User: The target is the archaeal sulfur carrier protein CysO: MKIREIYVRFFGIISSETGHKEIKISTDAKNIGELIVEVCNKYDNLKKRLLSSEDSVLNRHVRCYVNGMDIRLIREYKTRLMDGDKILFLVSFQGG

The starting nanobody, numbered sequentially along its chain, is: EVQLLESGGGLVQAGDSLRLSCAASGRTSFIRGMGWFRQAPGKEREFVAAINEIFDRTYYADSVKGRFTISRDNAKNTVYLQMNSLKPEDTAIYYCAARTGLTPLGPRDPEAYDYWGQGTQVTVSS

Here is the predicted structure of the unmutated complex.
Amino acid sequence: MKIREIYVRFFGIISSETGHKEIKISTDAKNIGELIVEVCNKYDNLKKRLLSSEDSVLNRHVRCYVNGMDIRLIREYKTRLMDGDKILFLVSFQGG
Amino acid sequence: EVQLLESGGGLVQAGDSLRLSCAASGRTSFIRGMGWFRQAPGKEREFVAAINEIFDRTYYADSVKGRFTISRDNAKNTVYLQMNSLKPEDTAIYYCAARTGLTPLGPRDPEAYDYWGQGTQVTVSS
């Protein structure tokens, strides 16, 4: 069992609506998809803000970054976690 | 990792009921959903039912809607499949499956599931 210390930050409207700015979590999650599940199981208001009603993906406008890189550019939900990783969630609105 | 232990299979007559159980152990905190698939002799494995752990949503194959009910016991990390009004065509090996984390794959897709049980035989005689 590999335990990692992960830093999760919430920006903008996510932070203001949920009251969470930063969570330090010790976890054996293997990838970002598992981490998101763990965080959402622990904090119900984060679950309601981060996850779509379809249950298996992030809400449409929520973006997730691992060490500054959008997970869509890595391996999406299978993006591996390393000890000390910094995760950021924010809402990205479509522009014109 | 996650281990799945199925039970409750057996031989019954058409019209009877059976209840399958699937107990999950190991890294259960990451389970997003659990489901049941079945495989009859000479056929491909097919979806039966699934449950999403976060929103408690259930999904059923058309062939079992109204007859089968999937449910869960969070305290025991156990999922049940209540099978009523069984028909000979329900005869199959029933497999429990679990998926962890988020995924763009739907609950009916066997590729969405990371862990599988050994299967339990259900035989429905006419």

Advisor: Every structure and binding outcome here is a prediction from a modeled interface, not a measurement.

User: The first round is F30N in CDR1, where F30 rests against target D28, A29, E34 and E38. What happens?

Advisor: The mutant is predicted to bind much worse, so the parent sequence stays. No reliable pose emerges. Asparagine may be too short to cover this patch.

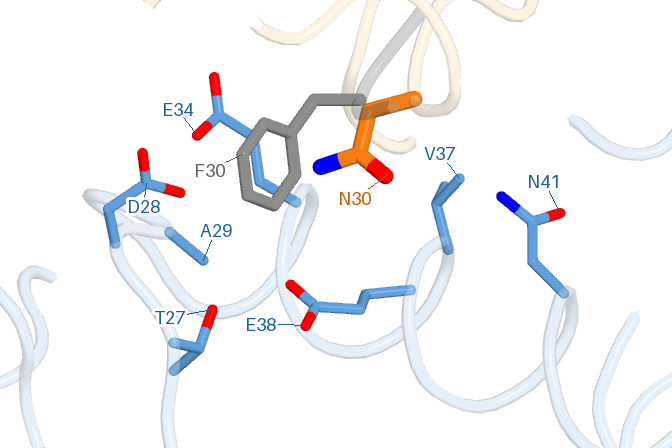
F30N near target D28, A29, E34 and E38, with the old side chain gray, the new one orange and target residues blue. Here and below, any dashes link polar atoms that lie close in one sampled model; the text follows the consensus of the predictions, so the two can differ.

User: What about N52Y in CDR2? N52 only grazes target D55.

Advisor: It is computed to be unfavorable and is dropped. Y52 finds no lasting contact, and binder I54 and F55 lose their packing on target L51 and S52, respectively. The ring may unsettle the loop.

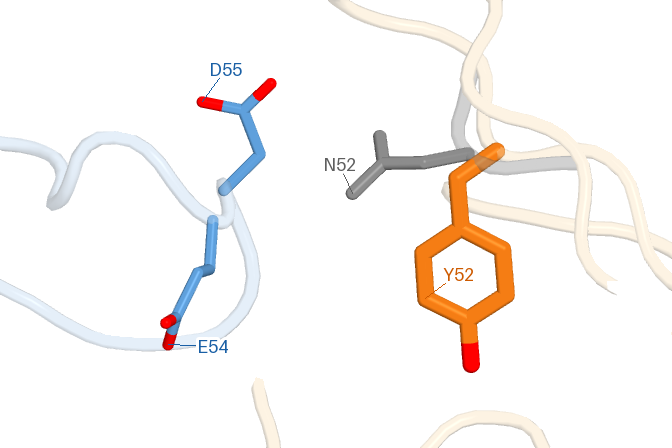
N52Y beside target E54 and D55.

User: And I54V, where the CDR2 isoleucine packs against target K47 and L51?

Advisor: Predicted binding is about the same, and the parent sequence stands. V54 just brushes target K47, and binder F55 leaves target S52, so this packing seems to contribute little.

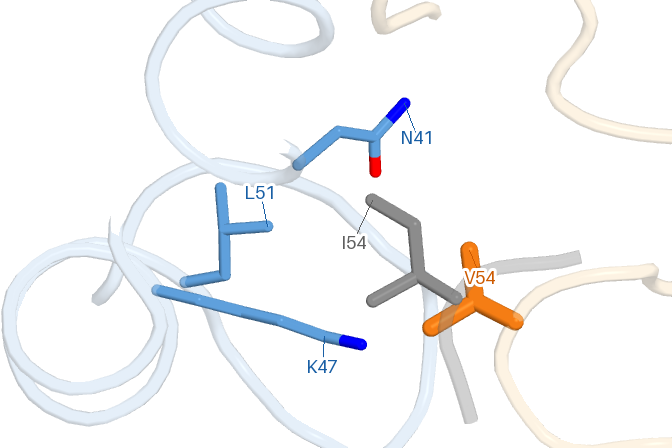
I54V with target N41, K47 and L51.

User: Suppose F30R replaces the ring lying on target D28, A29, E34 and E38.

Advisor: That is computed to be neutral and is not kept. R30 forms salt bridges with target D28 and E38, hydrogen-bonds to T27 and still covers A29 and E34, while binder E1 loses its salt bridge to target K30. Charge pairing plausibly compensates for the missing ring.

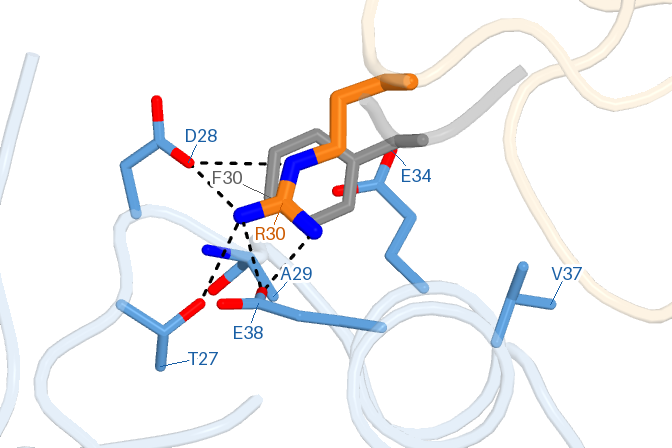
F30R among target T27, D28, E34 and E38.

User: How does T103S fare in CDR3? The T103 backbone hydrogen-bonds to the backbone of target S56.

Advisor: It is predicted to stabilize the complex greatly and joins the parent sequence. Yet S103 only skims target V57 and Y77, binder L102 loses packing on target L51 and S56, and binder R32 leaves target V37. The contacts don't explain the gain; removing a methyl group may ease the loop's fit.

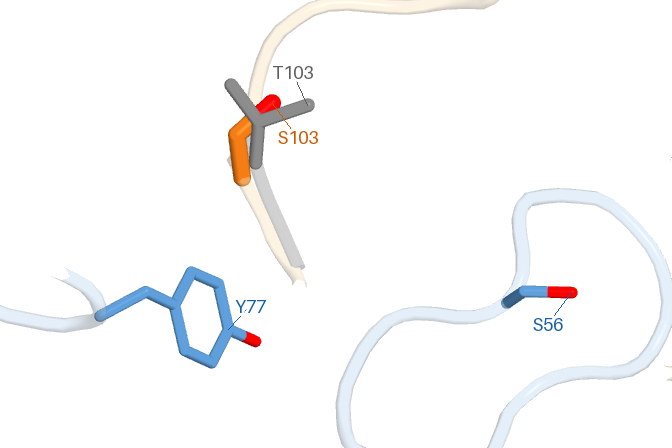
T103S near target S56 and Y77.

User: Nearby, G101 lightly touches target G33, E34 and V37. What does G101S do?

Advisor: The mutation is computed to be strongly unfavorable and is discarded. S101 presses on target G33, while binder R57 and Y59 lose contact with target E54. Even a small side chain may shift the binder here, or the loop may need glycine's flexibility.

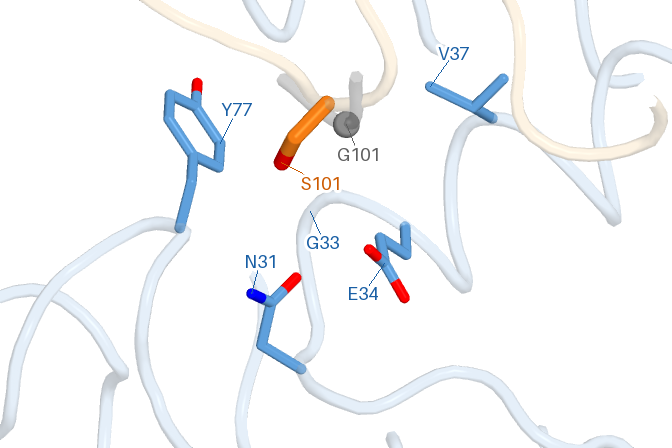
G101S facing target G33, E34 and V37.

User: Next is F30R with P104F. F30 covers target D28, A29, E34 and E38, and P104 in CDR3 leans on target Y77.

Advisor: The pair is predicted to bind much worse and is left out. R30 again bridges to target D28 and E38, and F104 spreads over V57, E76 and Y77, but binder R32 and Y59 lose hydrogen bonds to the target backbone at D55 and E54. F30R was neutral earlier, which casts suspicion on P104F, though that mutation is not tested alone.

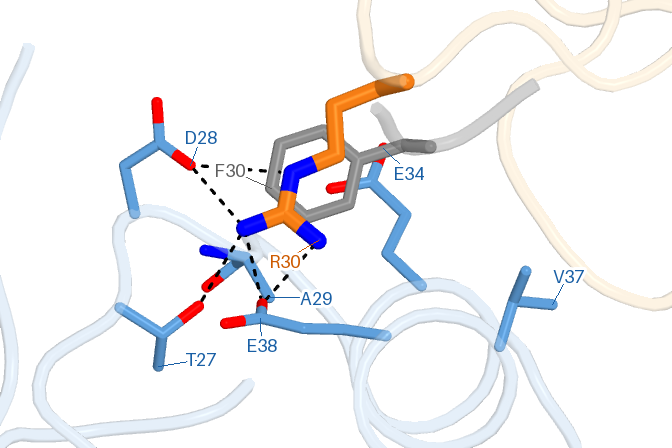
The F30R half of the pair, with target T27, D28, A29 and E38.

User: What about S29R with R32D in CDR1? S29 grazes target V37 and N41, while R32 hydrogen-bonds to the backbone of target D55 and S56.

Advisor: Together they are computed to be neutral, leaving the parent sequence unchanged. R29 forms salt bridges with target D28 and E38, and D32 sits against V37 without the old hydrogen bonds. A gain may be cancelling a loss.

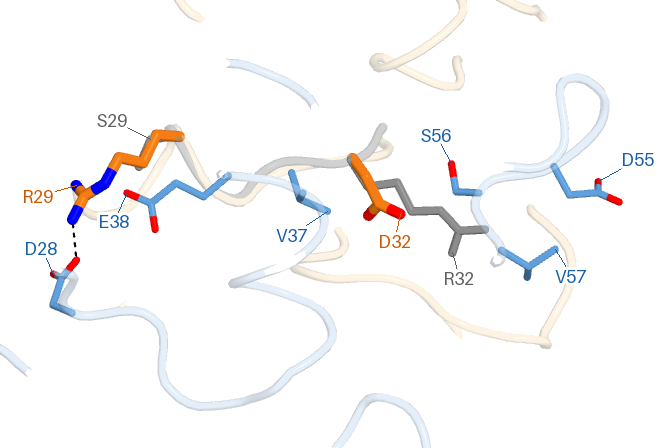
S29R and R32D with target D28, V37, E38, D55 and S56.

User: S103 makes only faint contact with target V57 and Y77. How does S103Y do?

Advisor: It is predicted to destabilize the complex, so serine stays. Y103 reaches target K78, and binder L102 regains packing on target L51 and S56. Added contact is apparently not enough, and this position may prefer a small residue.

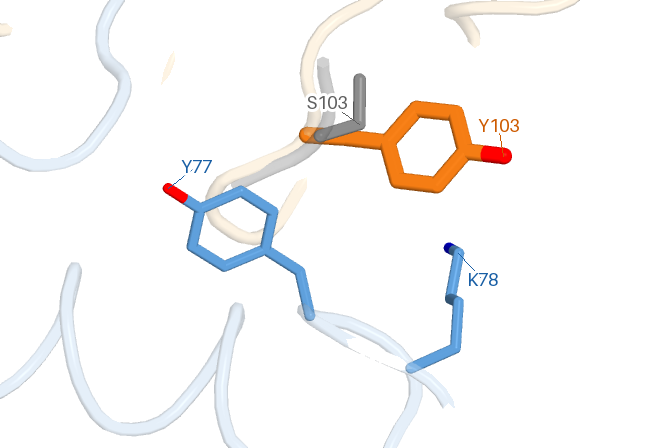
S103Y beside target Y77 and K78.

User: And G101L, at the glycine skimming target G33, E34 and V37?

Advisor: The mutant is predicted to bind far worse and is set aside. No dependable pose is found. As with serine, there is probably too little room against the target helix.

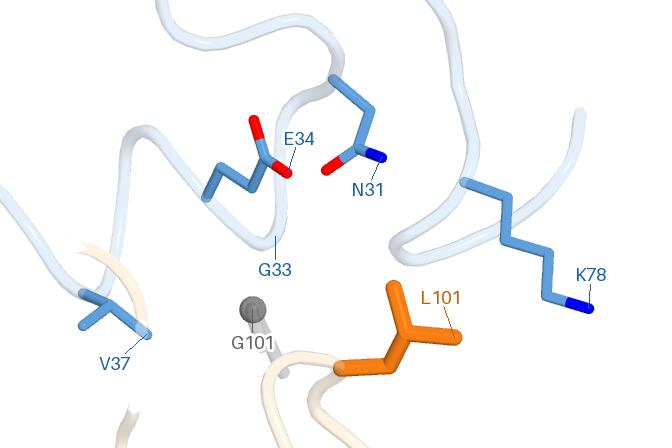
G101L near target G33, E34 and V37.

User: In CDR2, F55 lies across target K47, L51, S52, S53 and S56. What comes of F55S?

Advisor: It is computed to be highly unfavorable, and F55 remains. S55 holds no steady contact, binder N52 loses its hydrogen bond to target S56, and binder I54 leaves target L51. A large hydrophobic side chain likely helps hold CDR2 against this target loop.

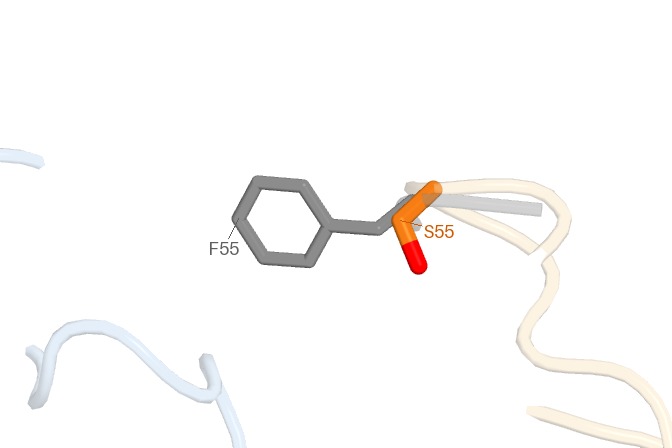
F55S, with the old binder overlaid on the new pose and no target residue near enough to draw.

User: Consider R27H with F30K in CDR1. R27 forms salt bridges with target D28 and E34, hydrogen-bonds to the D28 backbone and lies against the like-charged K30. F30 covers target D28, A29, E34 and E38.

Advisor: This combination is predicted to destabilize the complex severely and is not adopted. H27 hydrogen-bonds to target D28 but forms no salt bridge, and binder K30 pairs with target E34 while covering less of the patch. Either mutation could be responsible.

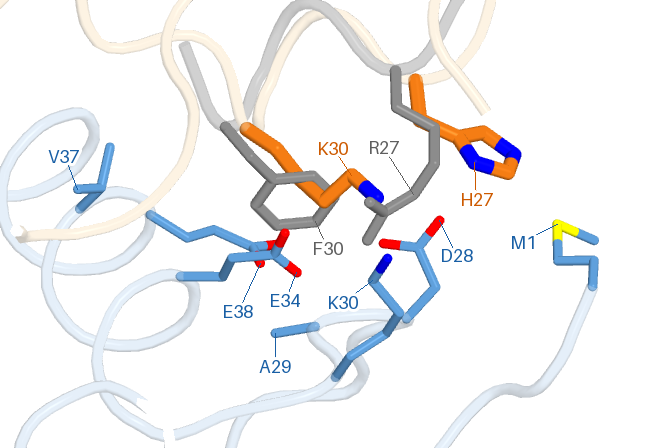
R27H and F30K with target D28, K30, E34 and E38.

User: What of R32Y with G101A? R32 bonds to the backbone of target D55 and S56, and G101 brushes target G33, E34 and V37.

Advisor: The pair is computed to be very unfavorable and is dropped. No trustworthy pose results. The alanine fits the pattern of other substitutions at 101, but R32Y may also contribute.

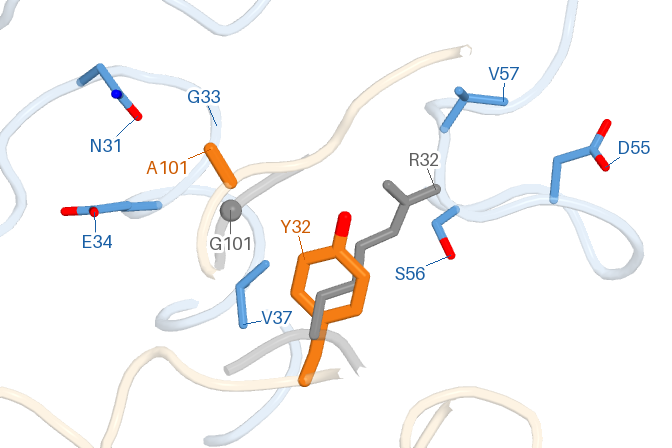
R32Y and G101A near target G33, V37, D55 and S56.

User: Now R27D with P104Y, where R27 pairs with target D28 and E34 and P104 rests on target Y77?

Advisor: They are predicted to bind worse, and neither is kept. D27 puts a negative charge beside target D28, while Y104 packs on target V57 and Y77 and hydrogen-bonds to E76. Repulsion replacing salt bridges is a plausible cause, though the two effects cannot be separated.

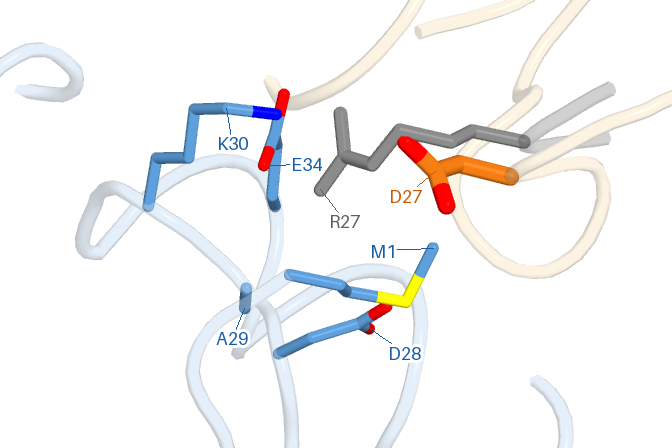
The R27D half of the pair, with target D28, K30 and E34.

User: How about F55L with R99Q? F55 spans target K47, L51, S52, S53 and S56, while R99 in CDR3 has no stable contact in the current parent sequence.

Advisor: The pair is predicted to bind better, and both mutations enter the parent sequence. L55 packs on target E54 and D55, and Q99 has no stable contact either. Binder L102 gains packing on target L51 and V57, and binder D114 forms a salt bridge with target K78, although binder R32 and Y59 lose hydrogen bonds to the target backbone at D55 and E54. Leucine may keep useful bulk while letting the binder settle differently, but neither mutation can be credited alone.

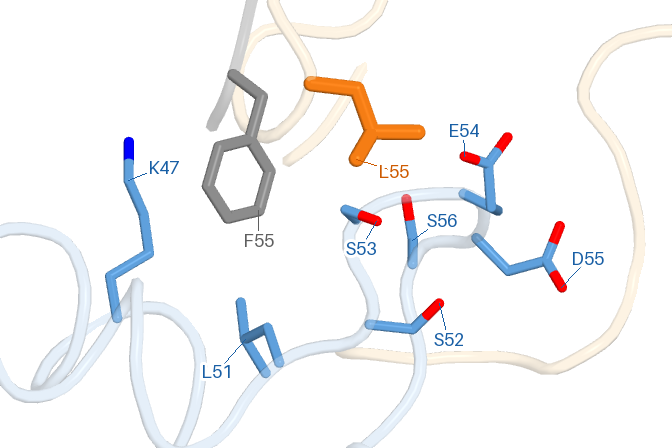
The F55L half of the pair, with target L51, S52, E54 and D55.

User: What does R27F do by itself, at the arginine paired with target D28 and E34?

Advisor: It is predicted to destabilize the complex substantially, so arginine stays. F27 lies against target M1 and D28 without the salt bridges or backbone hydrogen bond. This acidic spot appears to need arginine's charge and hydrogen bonding more than bulk.

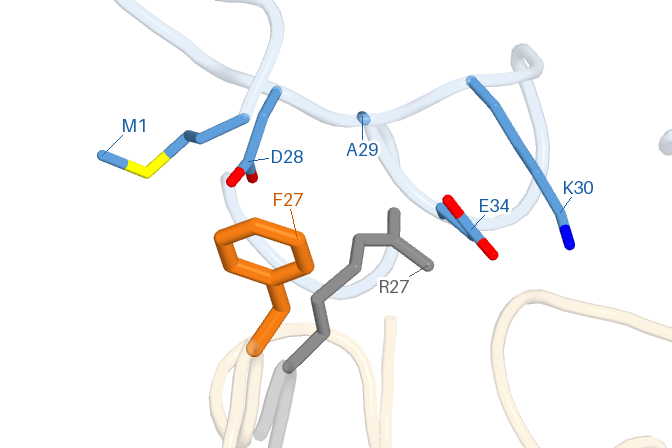
R27F with target M1, D28, K30 and E34.

User: And S103T? In the current parent sequence, the S103 backbone hydrogen-bonds to that of target S56.

Advisor: The reversal is computed to be unfavorable, and serine is retained. T103 only brushes target S56, V57 and Y77. Since threonine made that backbone bond in the starting design and still trailed serine, side-chain size or branching is a likelier reason than the bond itself.

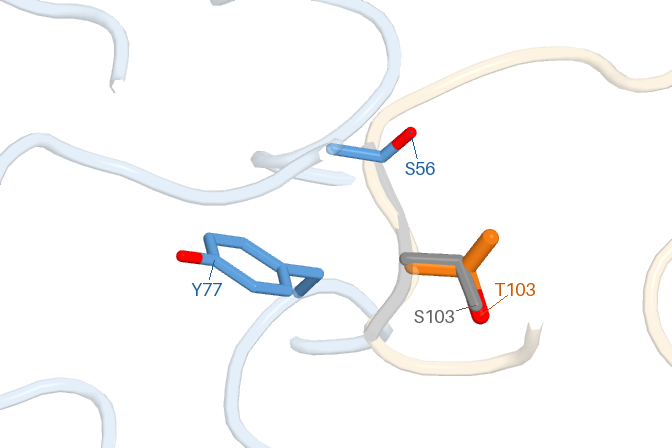
S103T near target S56 and Y77.

User: Which design comes out best, and what does this target want?

Advisor: The best design carries F55L, R99Q and T103S: EVQLLESGGGLVQAGDSLRLSCAASGRTSFIRGMGWFRQAPGKEREFVAAINEILDRTYYADSVKGRFTISRDNAKNTVYLQMNSLKPEDTAIYYCAAQTGLSPLGPRDPEAYDYWGQGTQVTVSS

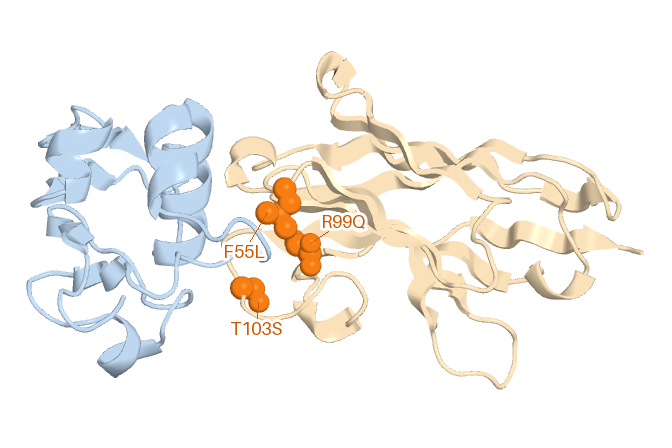
The whole final complex, with the target pale blue, the binder pale orange and side chains changed from the start as orange spheres.

It is predicted to bind far better than the start, with moderate confidence in the modeled interface.

The predictions favor a compact CDR3. Binder L102, never varied, nestles among target I36, V37, L51, V57, L58 and Y77 and bonds backbone to backbone with G33. On either side of it, they favor glycine at 101 and serine at 103. Proline at 104 rests on target Y77, and both pairs that put an aromatic there fared worse.

In CDR1, they favor arginine at 27 facing target D28 and E34, and phenylalanine at 30, where arginine does about as well. In CDR2, they favor asparagine over tyrosine at 52 and a sizeable hydrophobic residue at 55, with leucine tested only alongside R99Q. Position 54 tolerates isoleucine or valine.

They argue against a side chain at 101, more bulk at 103, short polar residues at 30 or 55, and giving up the positive charge at 27.